Substitutions in a nanobody directed at a HypC/HybG/HupF chaperone

Our target is a HypC/HybG/HupF family hydrogenase formation chaperone from Mycobacterium sp., with this sequence: MCLGIPGQVVRMLDGYNDQVALVDVVGEHRKVNVGMLPEETFAPGDWVIIHMGFVVEKTDKAGAEEAMAGLKLMGSGGGEPEGIN

Our starting binder is a nanobody of 125 residues: QVQLVETGGGLVQAGGSLRLSCAASGRTSSIKRMAWFRQAPGTEREFVALINDDGDTKYADSVKGRFVISRDNDKNMAYLQMNSLKSEDTAIYYCGAAVTESGYLSSDEEAYAYWGQGTQVTVSS

Here is the predicted structure of the unmutated complex.
């Protein structure tokens, strides 16, 4: 089962028509597409769940911590920044 | 969501001191880190100093021992005390705020979501 990777929105990136956010994932910044949630808005500090380069869920700090705990228990590569790109 | 206003810039003679202030307003409880960057004409914006909400600090090598960053969380203020100023310190100084919980001592400008409009510091010889 693929679990989503938790991250925190740093900011929305200019030049992408509000479809790409910079997201902090365990200290690493990633460009992530938010287009799967067109009715959501994203602001700096928002917590998100990422799957395959897309935000699939908007959550809170508790939900992000729960997702990170689940990834660590499963030992998946999803929590390893350099291994996933 | 967060607004930043810098004050305290001006003209100062080499060897002098200046204190910059950055006032934050809006959703200030979300701020995890405040930083000063500077930009001289024809250069990229460069990191100067940061302070996180635990009080940990980081300085660029070029300012260590001369500049001191501090903050007053009750007043939502960050300060940059600049001592022993040199002509190469001449720049526009920008205050930035970051709201992400990781990246505790990140000096990368992309980590900062909010910016002030800057205040000019000019050091004359």
């Amino acid at each position: 089962m693929c679990l989503g990777i938790p991250g925190q929105v740093v900011r929305m990136l200019d030049g992408y028509n509000d479809q790409v956010a910079l997201v902090d994932v365990v200290g690493e910044h990633r460009k992530v597409n938010v287009g799967m949630l067109p009715e959501e808005t994203f602001a700096p500090g928002d917590w998100v769940i990422i799957h395959m380069g897309f935000v699939v869920e908007k959550t809170d700090k508790a939900g992000a911590e729960e997702a990170m705990a689940g990834l660590k228990l499963m030992g998946s590569g999803g929590g390893e920044p350099e291994g996933i790109n | 969501q967060v607004q930043l206003v810098e004050t305290g810039g001006g003209l100062v003679q080499a060897g002098g001191s200046l204190r910059l202030s950055c006032a934050a307003s809006g959703r200030t409880s979300s701020i995890k880190r405040m930083a000063w960057f500077r930009q001289a004409p024809g250069t990229e914006r460069e990191f100067v100093a940061l302070i996180n909400d635990d009080g940990d600090t980081k300085y660029a090598d070029s300012v260590k021992g001369r500049f001191v960053i501090s903050r007053d969380n009750d007043k939502n203020m960050a300060y940059l005390q600049m001592n022993s100023l040199k002509s190469e310190d001449t720049a526009i100084y920008y205050c930035g705020a970051a709201v992400t919980e990781s990246g505790y001592l990140s000096s990368d400008e992309e980590a900062y979501a909010y910016w002030g409009q800057g205040t000019q510091v000019t050091v004359s010889s």

The site lies mostly on the target's strands, around Gln8, Val10, Arg11, Leu22, Asp24, His29 and Trp47, with Gly27 and Pro44 in loops and Lys61 in a helix. The nanobody reaches it through its CDR3 loop. Numbering runs sequentially along each chain, without an antibody scheme. Every residue we discuss from 99 to 114 is in the binder's CDR3, and all lower numbers belong to the target.

All structures and binding effects here are computed rather than measured, and they may be mistaken. Each trial modifies the best design so far, which we call the template, and is compared with it.

We begin with p.Ala113Tyr, at an alanine that rests against the target's Pro44. The variant ranks far lower than the template, and it cannot be placed on the target with confidence. A plausible reading is that a methyl group fits beside the proline, while a whole phenol ring finds no room.

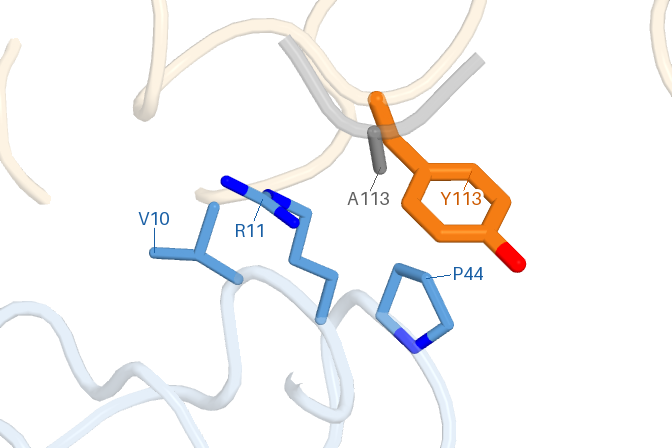
The substitution p.Ala113Tyr, with the old side chain in gray, the new one in orange, and target Val10, Arg11 and Pro44 in blue. In every panel, a dashed line is a polar contact in that particular model; the text follows the consensus of the predictions, so the two can differ.

Trial 2 is p.Tyr112Gly, at a tyrosine that only grazes the target's Arg11. Predicted binding is greatly reduced, and no reliable complex emerges. So faint a contact does not explain the loss. The ring may instead support the shape of CDR3, which a flexible glycine would loosen.

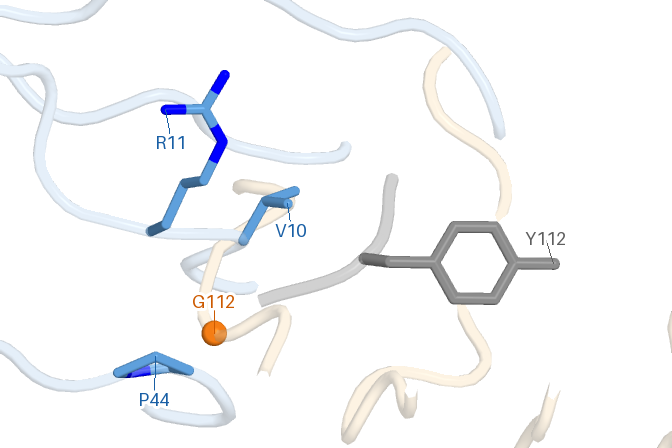
The p.Tyr112Gly variant laid onto the template's pose, near target Val10, Arg11 and Pro44.

In trial 3 we have p.Glu101Asp. The glutamate makes a backbone hydrogen bond to the target's Gln8, lies against Trp47 and Lys61, and forms a salt bridge with that lysine. Predicted binding is essentially unchanged. Aspartate keeps everything except the packing against Lys61, which suggests that a shorter acid serves about as well. The template retains Glu101.

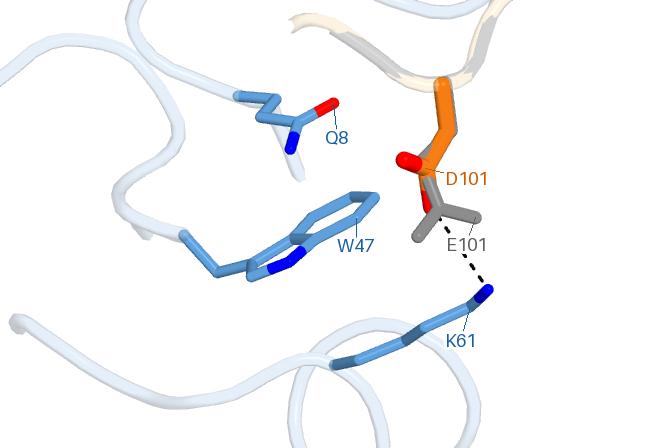
A view of p.Glu101Asp with target Gln8, Trp47 and Lys61.

Trial 4 combines p.Thr100Tyr/p.Tyr114Trp. The threonine sits against the target's Gln8, Val10 and Asp24, and the tyrosine against Pro44. This pair ranks much lower, leaving no trustworthy interface to inspect. Both side chains grow, so crowding is possible, but we cannot say which substitution is responsible.

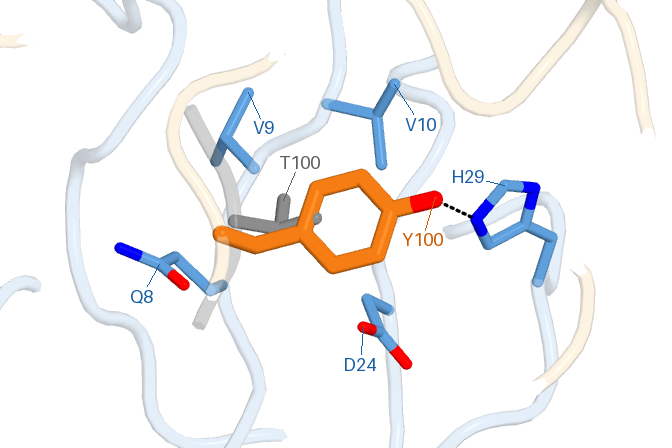
The p.Thr100Tyr substitution among target Gln8, Val10, Asp24 and His29.

Trial 5 is p.Glu110Gln. This glutamate has a backbone hydrogen bond to the target's Arg11, leans on Leu22 and hydrogen bonds to His29. The variant ranks about level with the template, which stays as it is. Glutamine only brushes those residues and Val10. The contacts do not explain the even result, though it suggests that neither the charge nor those particular bonds are essential.

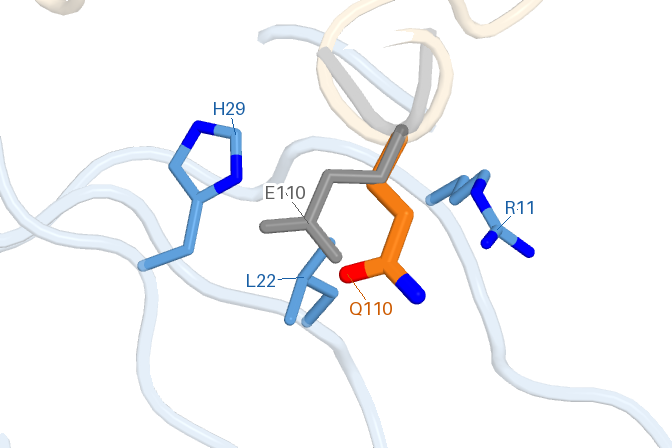
Target Arg11, Leu22 and His29 around p.Glu110Gln.

For trial 6, take p.Ala111Gly/p.Tyr114Gly. The alanine lightly touches the target's Val10 and His29, while the tyrosine lies against Pro44. Predicted binding is sharply reduced, and the binder's placement becomes uncertain. Aromatic rings often pair well with proline, so losing this one could be costly. Two new glycines could also make the loop too mobile, and the trial does not separate these possibilities.

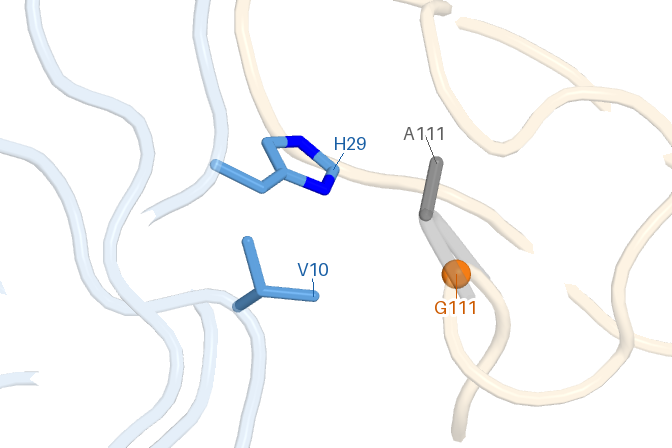
The p.Ala111Gly substitution beside target Val10 and His29.

Trial 7 changes that alanine alone, with p.Ala111Ser, again at the fringe of the target's Val10 and His29. We see practically no change in rank, and Ala111 stays. Serine makes the same glancing contacts, so a small hydroxyl appears to be tolerated without adding anything useful.

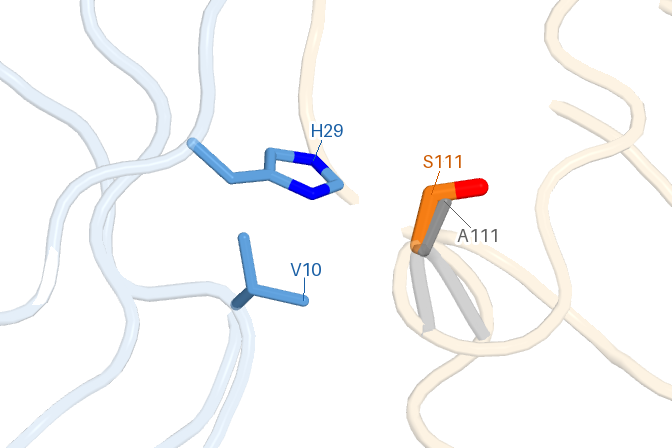
The p.Ala111Ser substitution beside target Val10 and His29.

Trial 8, p.Tyr112Lys, returns to the tyrosine that skims the target's Arg11. The design ranks far lower and has no dependable binding geometry. Lysine might be repelled by the arginine, but glycine also fares badly here without any charge. Loss of the tyrosine's structural support is an inference that covers both.

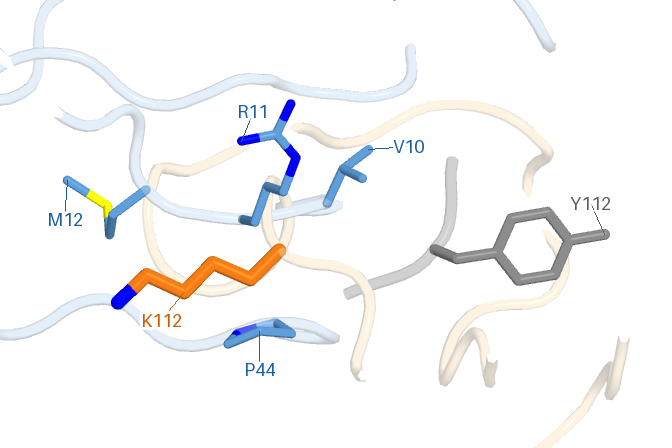
The p.Tyr112Lys variant laid onto the template's pose, with target Val10, Arg11, Met12 and Pro44.

In trial 9, the substitutions are p.Glu110Ser/p.Ala111Leu. The glutamate engages the target's Arg11, Leu22 and His29, and the alanine just reaches Val10 and His29. The result is a large reduction in predicted binding, with no clear arrangement of the two proteins. Serine may be too short to fill the glutamate's place, or leucine too bulky for the alanine's, or both.

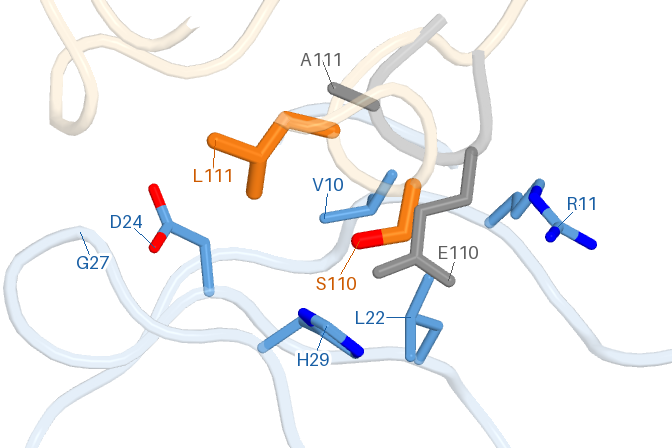
The pair p.Glu110Ser/p.Ala111Leu near target Val10, Arg11, Leu22 and His29.

Trial 10 replaces two tyrosines through p.Tyr112Arg/p.Tyr114Gly. The first has a marginal contact with the target's Arg11, and the second rests on Pro44. The variant ranks far below the template, and its contacts cannot be read reliably. This fits the proposed roles of both rings, although it isolates neither.

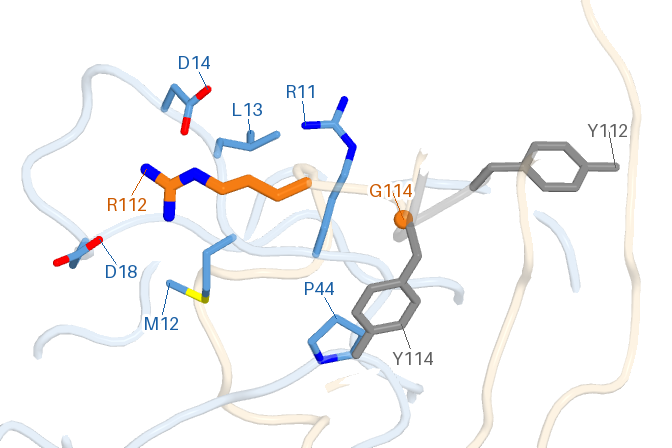
The p.Tyr112Arg/p.Tyr114Gly variant laid onto the template's pose, near target Arg11, Met12, Asp14 and Pro44.

Trial 11 is p.Val99Asn/p.Ser102Arg. The valine contacts the target's Pro44, and the serine hydrogen bonds to Asp24 and the backbone of Gly27. Predicted binding is strongly reduced, with no convincing complex. Asparagine may suit the nonpolar proline poorly. Arginine could in principle pair with Asp24, but it may be too long for a spot that serine fits.

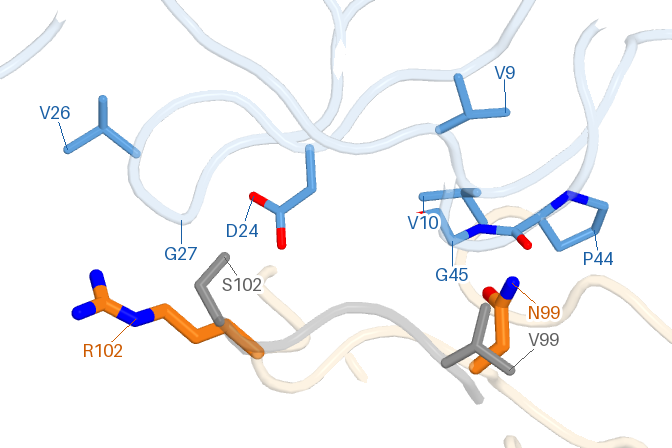
The pair p.Val99Asn/p.Ser102Arg with target Asp24, Gly27 and Pro44.

Trial 12 brings p.Gly103Ser/p.Tyr104Ala. The glycine grazes the target's Asp24 and Gly27, and the tyrosine has no consistent target contact. This design ranks higher and becomes the template. Ala104 now settles against Gly27, while Ser103 makes no lasting contact. Elsewhere, Thr100 loses its packing against Asp24, and Ser102 its bond to the Gly27 backbone. Perhaps the loop seats itself more comfortably with less flexibility at 103 and less bulk at 104, but the credit belongs to the pair.

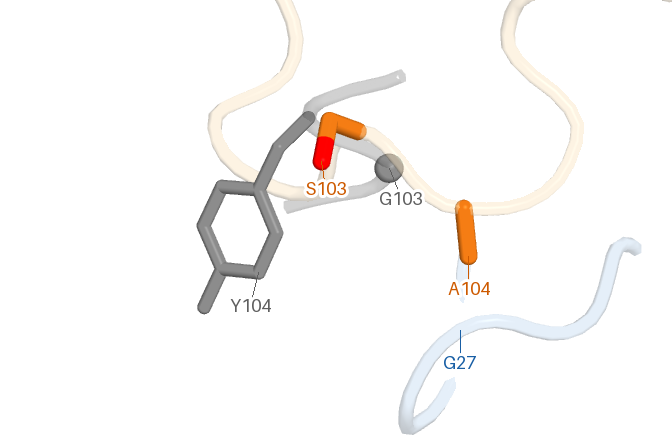
The pair p.Gly103Ser/p.Tyr104Ala beside target Gly27, with the old binder laid onto the new pose.

On this template, trial 13 makes p.Ser102Pro/p.Ala111Phe. The serine still hydrogen bonds to the target's Asp24, and the alanine lies at the edge of Val10 and His29. The variant ranks much lower, with no well-defined position on the target. Proline removes the hydroxyl and constrains the backbone, while phenylalanine adds considerable bulk. Either could disrupt the fit.

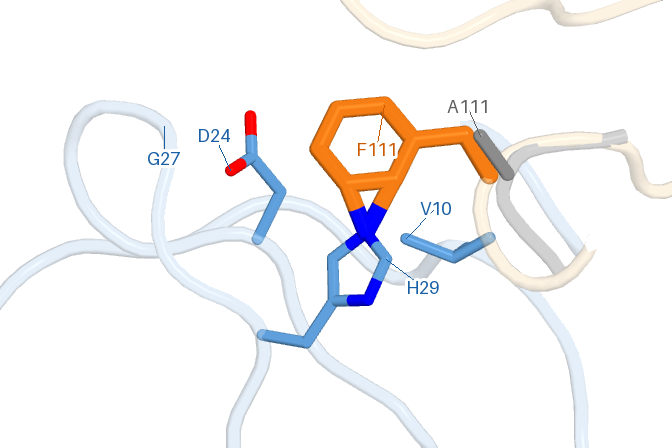
The p.Ala111Phe substitution among target Val10, Asp24, Gly27 and His29.

Trial 14 is p.Tyr114Ile, a single substitution at the tyrosine against the target's Pro44. Predicted binding is greatly reduced, and the interface can no longer be modelled with confidence. Here we can assign the loss to position 114. Hydrophobic character alone seems insufficient, perhaps because branched isoleucine cannot offer the proline a flat face.

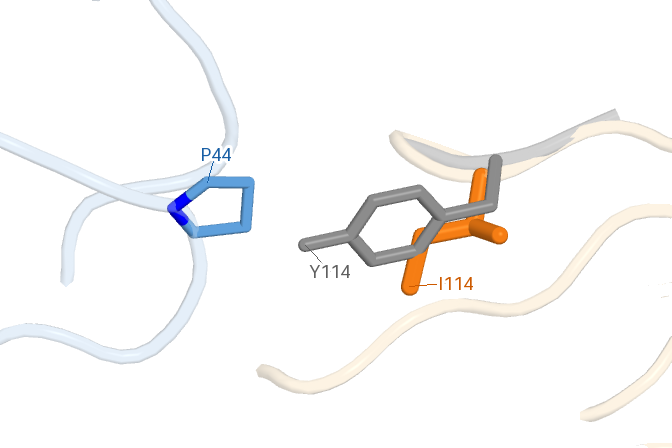
A view of p.Tyr114Ile next to target Pro44.

In trial 15 we have p.Leu105Lys. In the current template, this leucine lies against the target's Glu28 and His29. Predicted binding is improved, and Lys105 is carried forward. The lysine keeps only the His29 contact. A positive charge may suit the neighborhood of acidic Glu28, or a polar tip may sit better in solvent. No salt bridge appears, however, so the contacts leave the gain unexplained.

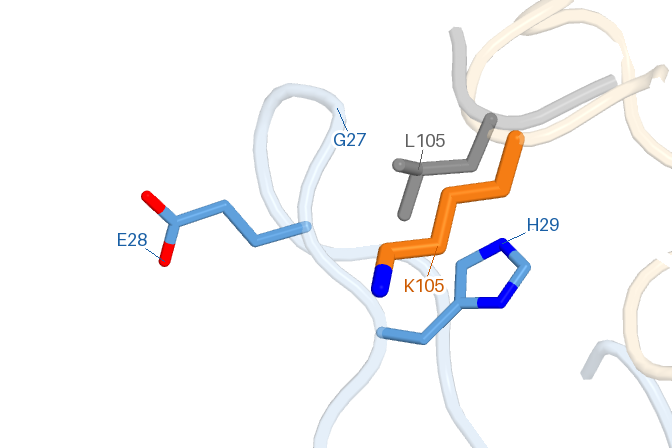
Target Gly27, Glu28 and His29 around p.Leu105Lys.

Trial 16 combines p.Ser102Lys/p.Glu110Phe. The serine bonds to the target's Asp24. The glutamate has its backbone bond to Arg11, rests against Leu22 and His29, and hydrogen bonds to that histidine. The pair ranks far lower, without a credible bound arrangement. Larger side chains may fit poorly at either position, though Ser102 is never changed alone, so its share remains uncertain.

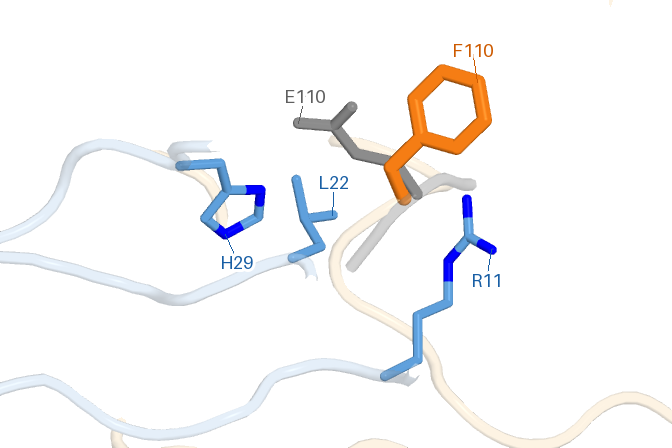
The p.Glu110Phe substitution with target Arg11, Leu22 and His29.

Trial 17 is p.Thr100Gln, at the threonine that now sits against the target's Gln8 and Val10. The variant ranks higher and takes over as the template. Glutamine touches the same residues, so no new partner accounts for the gain. Its longer, flexible side chain may simply follow the strand's surface better.

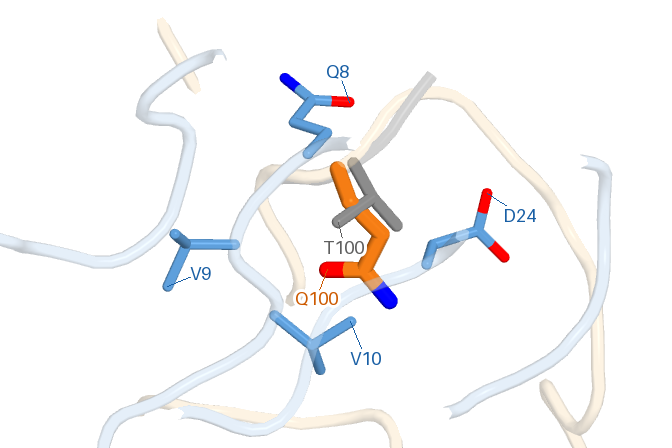
A view of p.Thr100Gln with target Gln8, Val9, Val10 and Asp24.

Trial 18 is p.Glu101Ile. The glutamate still has its backbone bond to the target's Gln8, its packing against Trp47 and Lys61, and its salt bridge to the lysine. Predicted binding is heavily reduced, and no reliable complex is found. Since aspartate is tolerated here, the likeliest cause is loss of the negative charge, although isoleucine's branched shape may contribute.

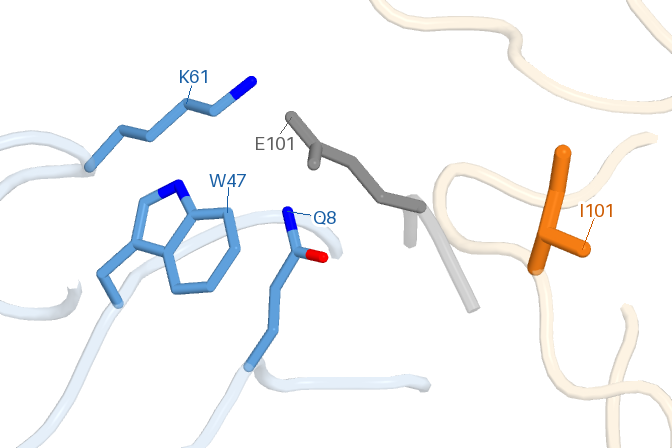
The p.Glu101Ile variant laid onto the template's pose, near target Gln8, Trp47 and Lys61.

The best design overall carries p.Thr100Gln/p.Gly103Ser/p.Tyr104Ala/p.Leu105Lys. It ranks far higher than the starting nanobody, and its interface is predicted with confidence. Here is its sequence: QVQLVETGGGLVQAGGSLRLSCAASGRTSSIKRMAWFRQAPGTEREFVALINDDGDTKYADSVKGRFVISRDNDKNMAYLQMNSLKSEDTAIYYCGAAVQESSAKSSDEEAYAYWGQGTQVTVSS

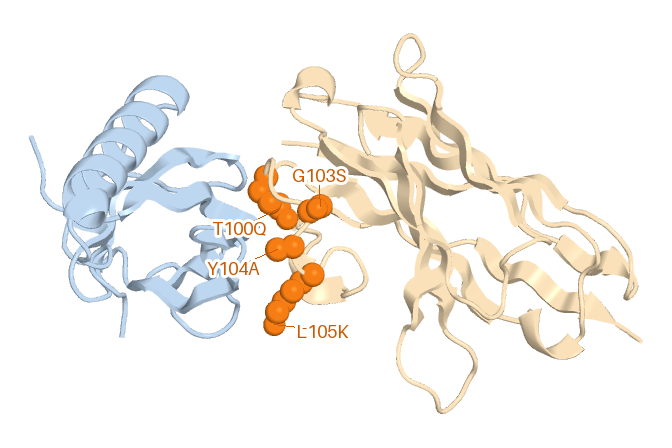
The whole final complex, with the target in pale blue, the binder in pale orange, and side chains that differ from the start as orange spheres.

So what does this target want from a binder? The predictions favor an acidic side chain at binder position 101, glutamate or aspartate, lying against the target's Trp47 and pairing with Lys61. Beside it, they prefer glutamine to threonine at 100, over Gln8 and Val10, and retain a small hydrogen-bonding serine at 102, facing Asp24. They favor Ser103 and Ala104 together, with the alanine against the target's Gly27 and, in the final model, making a backbone hydrogen bond to His29. At 105, also against His29, lysine is preferred to leucine.

Around the target's Pro44, the favored arrangement is nonpolar Val99, small Ala113 and aromatic Tyr114. The predictions also favor keeping the binder's Tyr112, despite how little of the target it touches. Position 110, facing Arg11, Leu22 and His29, accepts glutamate or glutamine, and position 111 accepts alanine or serine.

The clearest things to avoid, for predicted binding, are a hydrophobic replacement for the acid at 101, a large ring at 113, and loss of the tyrosine at 112 or 114. Asparagine at 99, tyrosine at 100, long basic residues or proline at 102, serine or phenylalanine at 110, and glycine or bulky residues at 111 also deserve caution, though the evidence against them comes only from paired substitutions.